User: The target is a DUF2267 domain-containing protein from Ktedonobacterales. Where does this 79-residue minibinder sit on it?

Target: MKTAELVKEVMHRAGLNSRIQAENAIRATLETISEHLTPEEAENFSAQLPPELASYMQQPFSGVAERFALAEFFERVSQREGIGLQAATFHARAVAAVVAEAITVGQVEHLRAQLPRDIAQLFNVQNAGEIPELKQ

Starting binder: MDEEFEKFIEIFKEEADEAEDIKQLLALGLLEFWNFFPEMPNAFSDETYEKLYNEGSPESAKELAELFKEAYLEYEEEQ

Backbone model:
């Protein structure tokens, strides 16, 4: 998938008029996901992303396998983005939806299996691969 | 009432029966709401969200269900 096309789709889904805002939403969401994963899981998931986006899951805190509930997930996204909780939830859901639509069903299923059930709900298997042009 | 909203609210009520705190219920409810209605930009005002998040109680599930209904109906009127 191409970085520019993923950012553009997130802008549309999150109602953002700024590429920088969309990139910040993507960063906040991916960084927070990477805290849930082991190092191997974070590496495996990030390998499916363009290099710029993959770097958000290759941070010093990535792969610490920290356990936290969905509410804390959104609090961390909100803090990383510097916005309110409801908006951060909408952004994180939009980012996760776009990512799921850009990868295969099998890749979405693999990711969901690595996450707690409440966090896994961010990634909808039914929409996997619905935007084929993002898979580049 | 739209069939899709009725499906959402049924799932939300099941989540409310299982949720141990309001923060988790809000997170799950919003996520499910936007899974059904991904084009609705806001479910609640930020003030309402923060109040429910910080001050909510077991009875907040009924109030939250009504707030989702109001958000849905406002969106339908704008279409």
């Amino acid at each position: 998938m191409k970085t520019a096309e993923l950012v553009k789709e997130v802008m549309h889904r999150a109602g953002l008029n700024s590429r920088i805002q969309a990139e910040n939403a993507i960063r906040a969401t991916l960084e927070t996901i990477s805290e849930h994963l082991t190092p191997e899981e974070a590496e495996n998931f990030s390998a499916q992303l363009p290099p710029e986006l993959a770097s958000y899951m290759q941070q010093p805190f990535s792969g610490v396998a920290e356990r936290f509930a969905l509410a804390e997930f959104f609090e961390r996204v909100s803090q990383r983005e510097g916005i309110g909780l409801q908006a951060a939830t909408f952004h994180a859901r939009a980012v996760a939806a776009v990512v799921a639509e850009a990868i295969t069903v099998g890749q979405v299923e693999h990711l969901r299996a690595q996450l707690p059930r409440d966090i896994a709900q961010l990634f909808n298997v039914q929409n996997a691969g619905e935007i084929p042009e993002l898979k580049q | 009432m739209d069939e899709e909203f009725e499906k959402f609210i049924e799932i939300f009520k099941e989540e409310a029966d299982e949720a141990e705190d309001i923060k988790q219920l809000l997170a799950l409810g919003l996520l499910e709401f936007w899974n059904f209605f991904p084009e609705m930009p806001n479910a609640f005002s930020d003030e309402t969200y923060e109040k429910l998040y910080n001050e909510g109680s077991p009875e907040s599930a009924k109030e939250l269900a009504e707030l989702f209904k109001e958000a849905y109906l406002e969106y339908e009127e704008e279409q």

Advisor: On a largely helical surface, where nonpolar L70, F74, L85 and F90 mix with polar Q86, R93 and D118. Here, residues numbered 69 or higher are the target's, and lower ones the binder's. The structures are modeled, so every binding effect is a prediction too. Each trial edits the best design so far, the incumbent.

User: Binder L30 grazes target Q86 and T89, and P41 grazes F90. Would an L30S, P41L variant beat the start?

Advisor: Probably not; it is predicted to fall short. L41 meets F90 and its backbone hydrogen-bonds to Q86, but A43 and D46 lose their bonds to Q86, perhaps outweighing that gain.

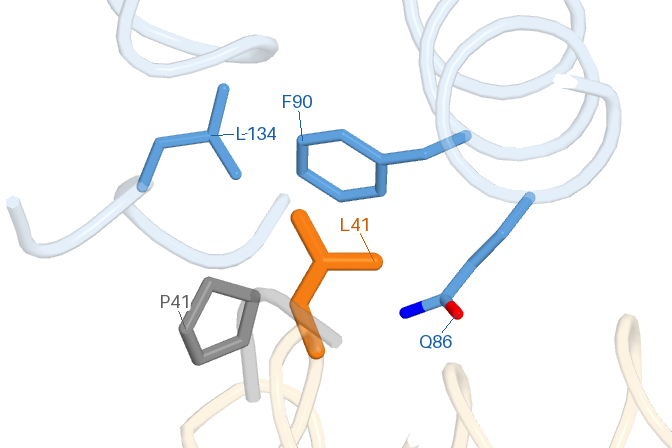
P41L beside target Q86 and F90, with the old side chain gray, the new orange and target residues blue. The close-ups each come from a single predicted structure, whose polar contacts are dashed; a bond that most other predictions lack is treated as absent in the text.

User: I11, in helix 1, has no lasting contact. What's the verdict on I11E with L30N?

Advisor: Favorable: stronger predicted binding, so both carry forward. E11 and N30 only brush the target, but the binder shifts, bringing F8 against I131 and E15 against L134. Engaging this target tail may explain the gain.

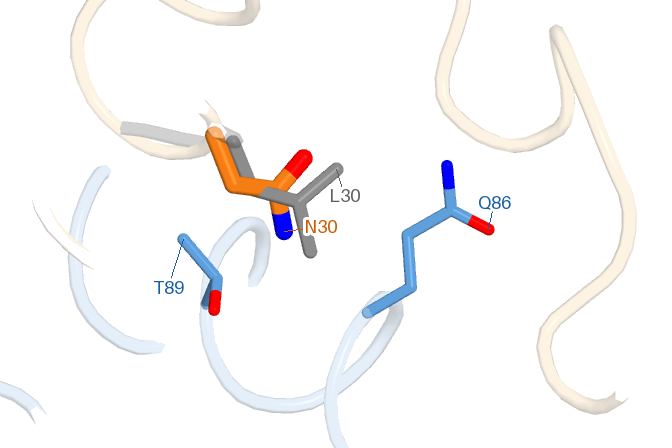
L30N beside target Q86 and T89.

User: In helix 2, Q24 hydrogen-bonds to L70, A71 and D118, A27 and L31 share F74, and E32 bonds to G129. With Q24N, A27L, L31A and E32K, would binding suffer?

Advisor: Yes, severely, in the prediction. No reliable pose emerges, so crowding at 27 and a cavity at 31 are only guesses.

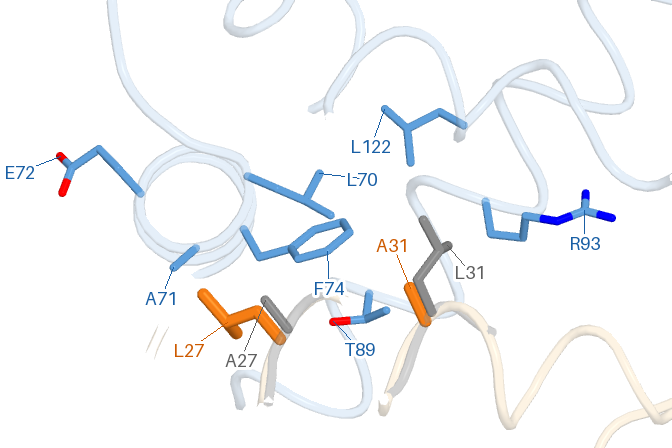
L31A and A27L overlaid on the incumbent's pose, near target A71, F74 and L122.

User: E15 touches L134, while L31 nestles among F74, T89, R93, Q121 and L122. Would E15Q with L31Y beat the incumbent?

Advisor: Probably not; modeled binding weakens. Q15 keeps L134, and Y31 bonds to Q121's backbone but leaves T89. The larger, more polar ring may unsettle nearby packing.

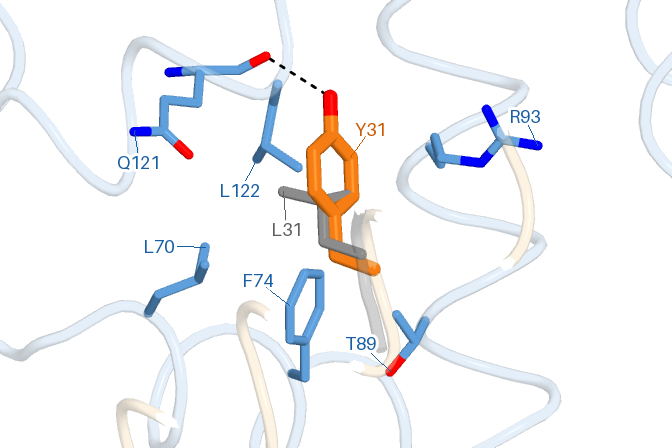
L31Y among target F74, R93, Q121 and L122.

User: F8 rests on I131, F44 on Q86, and W34 on Q86, T89 and F90. What's the verdict on F8Q, L31W, W34L and F44Y?

Advisor: Unfavorable: weaker predicted binding. W31 reaches A92 and V125, but A27 loses L70 and E32 loses G129, as with Y31. That suggests excess bulk at 31.

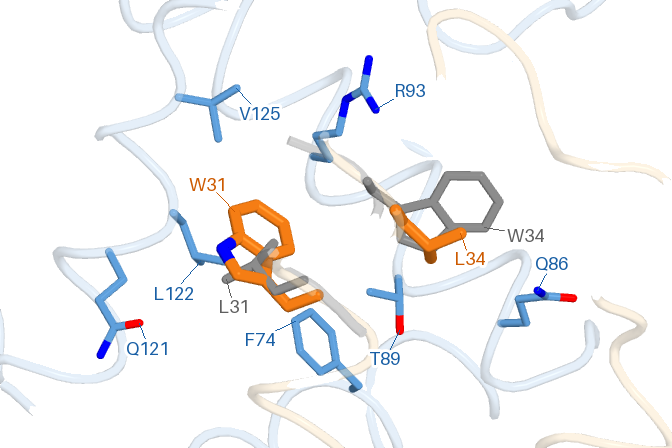
L31W and W34L near target F74, T89, R93 and V125.

User: Q24 bonds to D118 and the backbone of L70 and A71. Would binding suffer with Q24H alone?

Advisor: Yes, predicted binding drops sharply. Histidine keeps only the D118 bond, and the binder shifts, losing tail contacts. Glutamine's flexible amide, both donor and acceptor, probably bridges partners that the ring cannot.

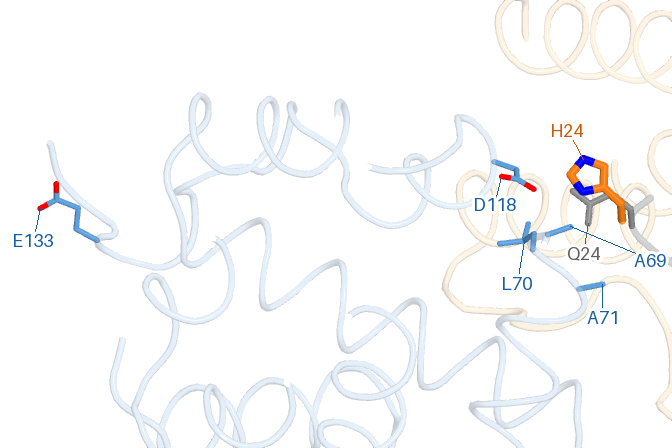
Q24H beside target L70, A71 and D118.

User: K7 has no stable partner, E15 and L25 touch L134, and E50 bonds to L85's backbone. Would K7R, E15M, L25K and E50L beat the incumbent?

Advisor: Probably not; they are expected to fall short. The pose moves, M15 and K25 leave L134, and L50 cannot supply the hydrogen bond. Both edges of the interface seem to loosen.

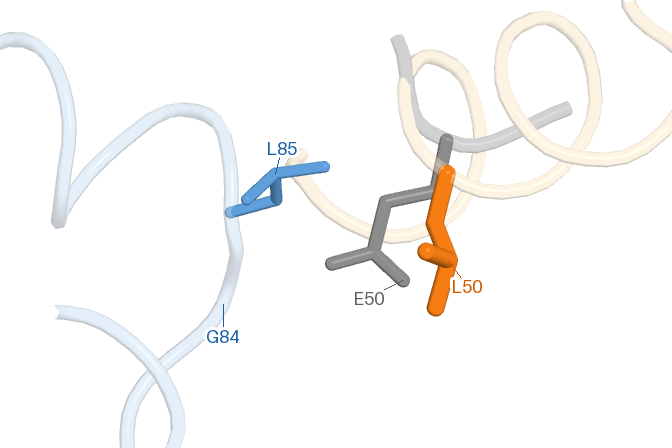
E50L beside target G84 and L85.

User: W34, in helix 2, lies against Q86, T89 and F90. What's the verdict on W34L alone?

Advisor: Favorable: much stronger predicted binding, making a new incumbent. L34 keeps T89 and F90, and the backbones of L34 and F37 bond to R93. A smaller side chain may let the helix settle closer. Its companion edits earlier probably masked this benefit.

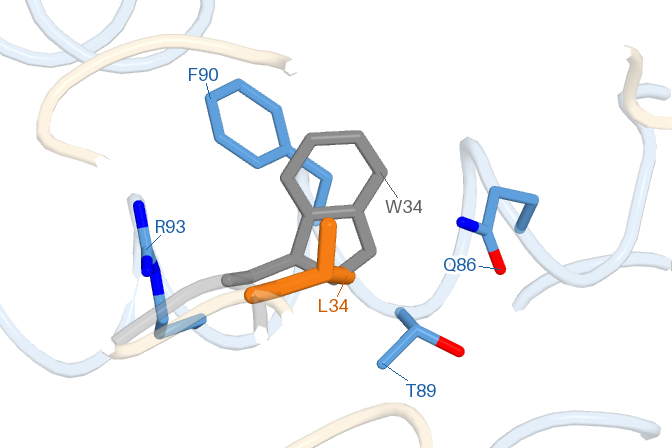
W34L near target Q86, T89, F90 and R93.

User: E15 meets L134, L34 covers F90, E39 skims it, and Y49 contacts L85 and Q86. With E15P, L34M, E39D and Y49A, would binding suffer?

Advisor: Yes, heavily, as modeled. The binder shifts, and although M34 still packs, P15 loses L134 and A49 loses L85. Proline may distort helix 1, while alanine lacks tyrosine's reach.

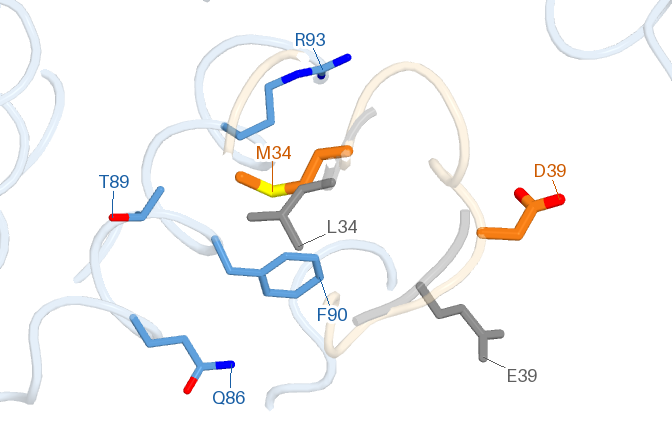
L34M and E39D near target T89, F90 and R93.

User: G29, P38 and E39 make little or no contact, while D46 bonds to the backbone of L85, Q86 and A87. Would G29Y, P38D, E39I and D46S beat the incumbent?

Advisor: Probably not; computed binding declines. S46 merely brushes Q86. A carboxylate suits the exposed backbone amides where a helix begins, so removing it plausibly contributes.

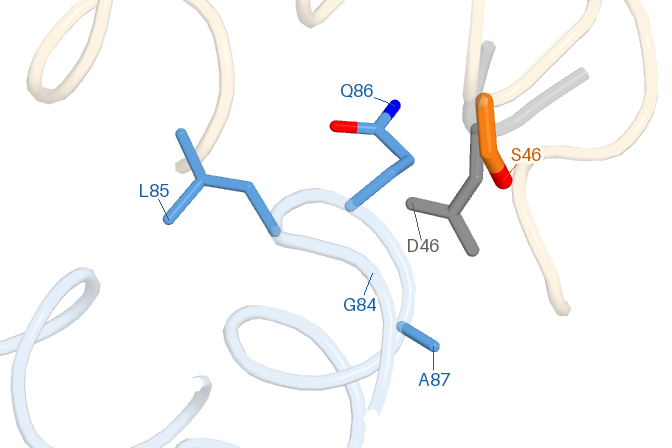
D46S beside target L85, Q86 and A87.

User: E32 now only skims the tail, while L34 touches T89 and F90, and F44 and D46 meet Q86. What's the verdict on E32Q, L34F, F44I and D46E?

Advisor: Favorable: predicted binding strengthens, and all four carry forward. Q32 bonds to E130's backbone and touches P132, F34 adds Q86, I44's backbone bonds to Q86, and E46 preserves aspartate's bonds. The backbones of E20 and D21 also reach Q136. A better hold on the tail may help, though no edit is isolated.

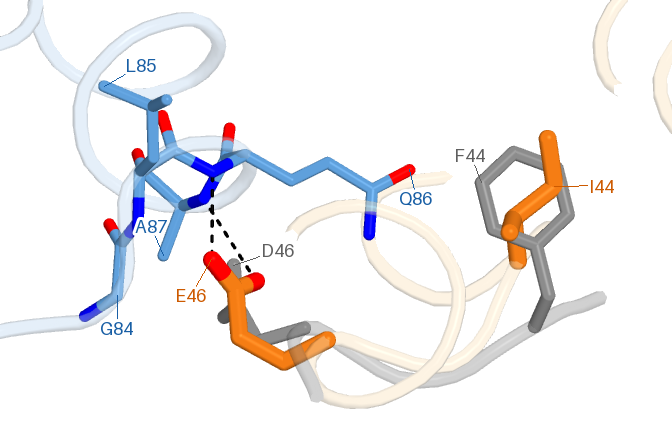
D46E and F44I beside target L85, Q86 and A87.

User: A27 faces A71 and F74; Q32 bonds to E130, N35 to R93, and E46 to L85 through A87. With A27W, Q32M, N35R and E46Y, would binding suffer?

Advisor: Yes, the predicted loss is large, with no trustworthy pose. Tryptophan may not fit, and R35 could repel R93.

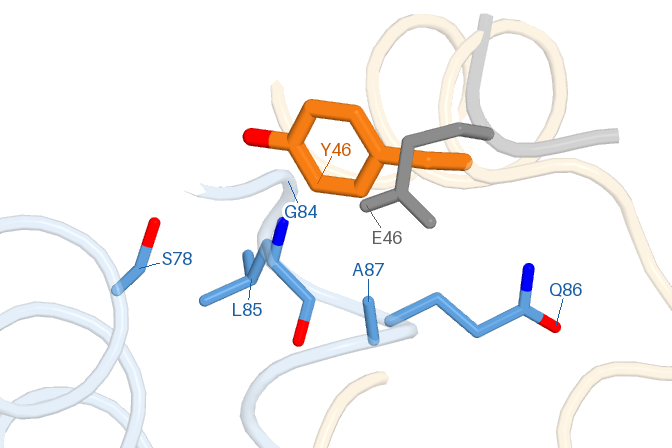
E46Y overlaid on the incumbent's pose, near target L85, Q86 and A87.

User: E4 grazes the tail, N30 grazes Q86, D21 bonds to Q136, and A27 meets F74. Would E4Q, D21K, A27S and N30Y beat the incumbent?

Advisor: Probably not; the prediction falls far short. S27 still packs and Y30 bonds to Q86, but the binder shifts and sheds contacts with I131, L134 and Q136, a likely cost.

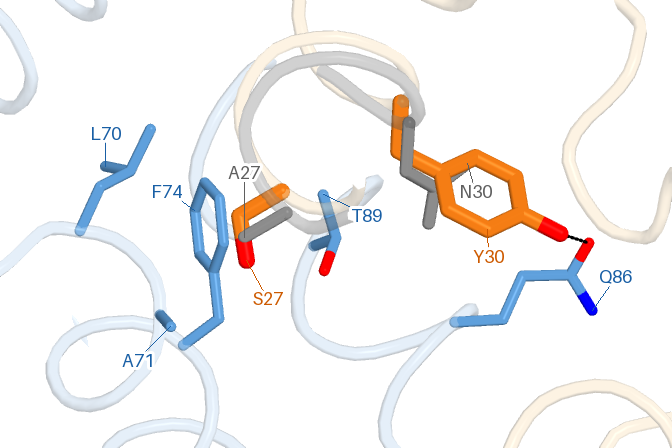
A27S and N30Y near target A71, F74 and Q86.

User: E11 skims the tail, E15 touches L134 and K135, L28 spans L70 and L134, and I44 bonds to Q86. What's the verdict on E11L, E15K, L28K and I44M?

Advisor: Unfavorable: far weaker predicted binding, without a dependable pose. K28 might bury a charge between leucines, and K15 might repel K135.

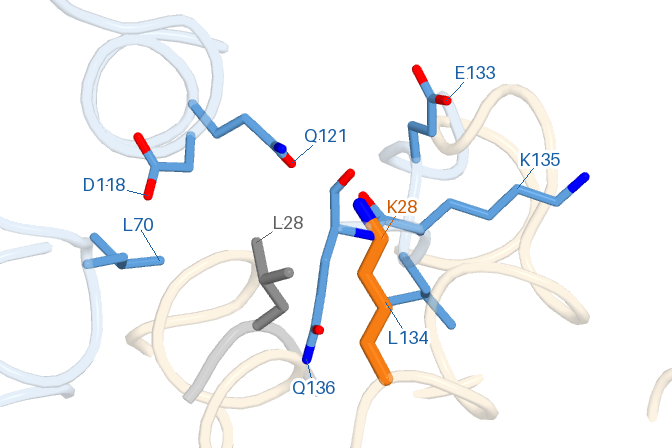
L28K overlaid on the incumbent's pose, near target L70 and L134.

User: K23, in helix 2, only brushes A71. Would binding suffer with K23T?

Advisor: No, it is expected to hold steady, and the incumbent stays. Threonine touches A71 just as lightly, suggesting this position contributes little.

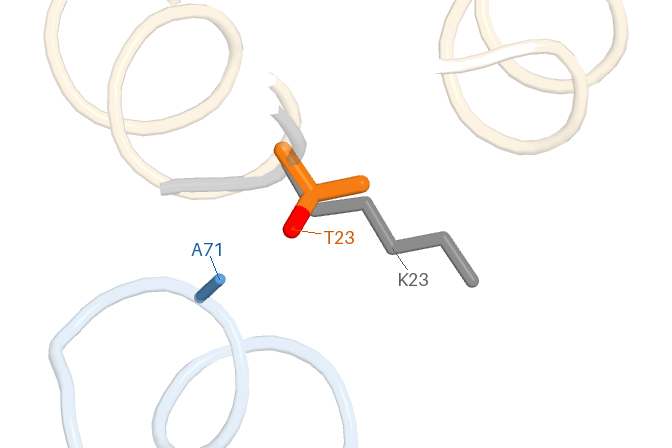
K23T beside target A71.

User: E20 bonds to Q136, L28 meets L70 and L134, and F34 bonds to R93. Would E20Q, K23I, L28F and F34Y beat the incumbent?

Advisor: Probably not; modeled binding is much weaker. F28 trades L134 for other partners, Y34 bonds to Q86 instead of R93, and the loop releases Q136. Bulk at 28 may displace the tail.

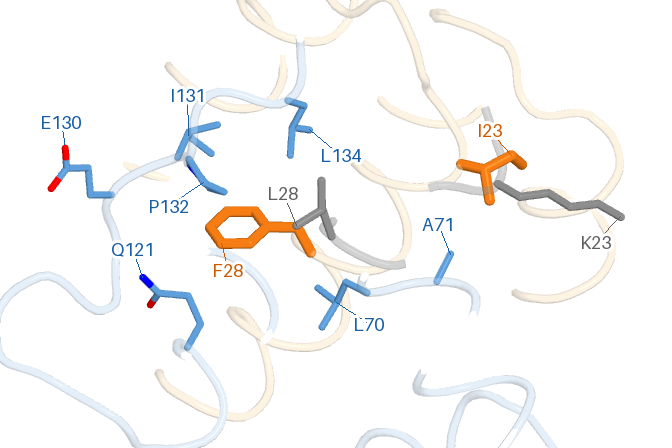
L28F and K23I near target L70, A71, I131 and L134.

User: K7 rests on I131, and F12 and L25 on L134. What's the verdict on K7L, F12Y, K23W and L25F?

Advisor: Unfavorable: much weaker computed binding. Y12 and F25 retain L134, but the loop's bonds to Q136 and Q24's bond to D118 vanish. Larger rings may disturb that polar network.

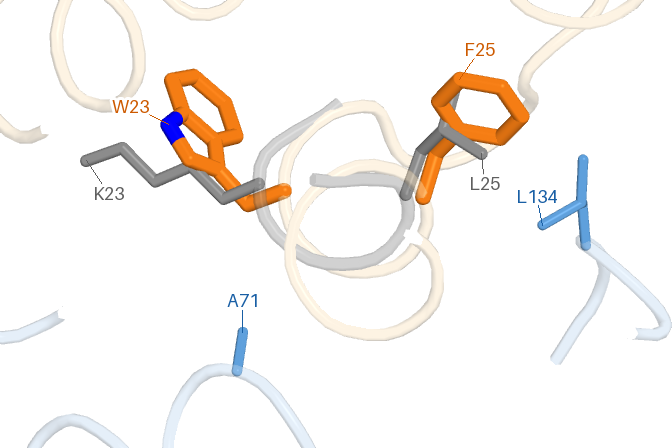
L25F and K23W beside target A71 and L134.

User: L28 contacts L70 and L134, Q32 bonds to E130, and E50 to L85. With K23Y, L28Q, Q32W and E50A, would binding suffer?

Advisor: Yes, greatly, by prediction, and the pose is uncertain. Replacing one nonpolar anchor and two hydrogen-bonding side chains could explain it.

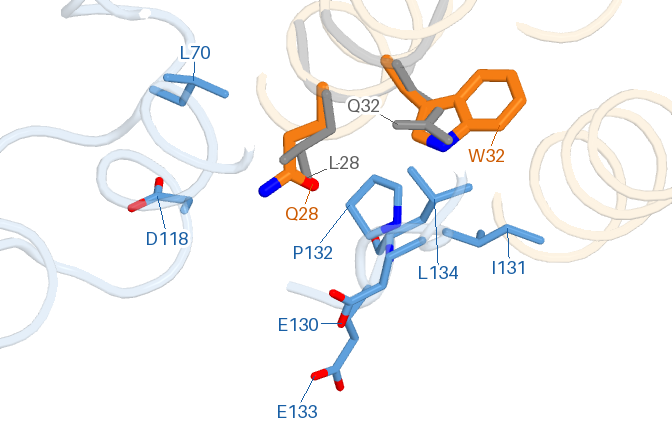
L28Q and Q32W overlaid on the incumbent's pose, near target L70, E130 and L134.

User: Which design is best overall, and what does this target want?

Advisor: The best carries I11E, L30N, E32Q, W34F (by way of leucine), F44I and D46E, and is predicted to bind far better than the start.

Final binder: MDEEFEKFIEEFKEEADEAEDIKQLLALGNLQFFNFFPEMPNAISEETYEKLYNEGSPESAKELAELFKEAYLEYEEEQ

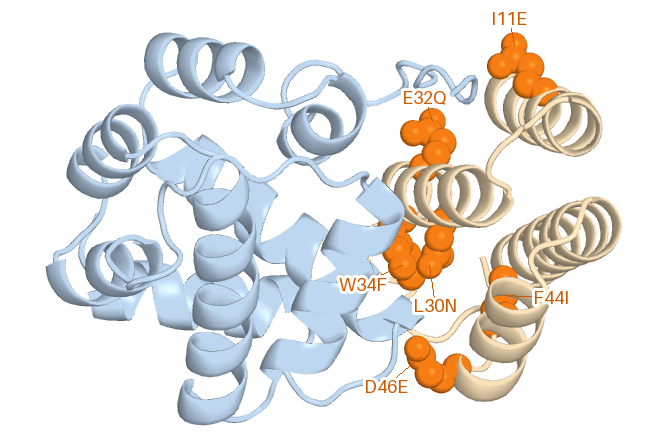
The final complex, with the target pale blue, the binder pale orange and changed side chains as orange spheres.

The clearest lessons come from single edits: the predictions favor glutamine at binder position 24, bridging target L70, A71 and D118, and leucine over tryptophan at 34, against T89 and F90. Phenylalanine also appears to suit 34.

More tentatively, grouped edits favor a small residue at 27, leucines at 28 and 31 for nonpolar packing, acids at 46 and 50 for the backbone around L85, and tyrosine at 49 against L85. They also favor holding the target's tail through binder F12, E15, L25, Q32 and the E20–D21 backbone. They argue against bulky rings at 27, 28 or 31, polar or charged side chains at 28, and proline in helix 1.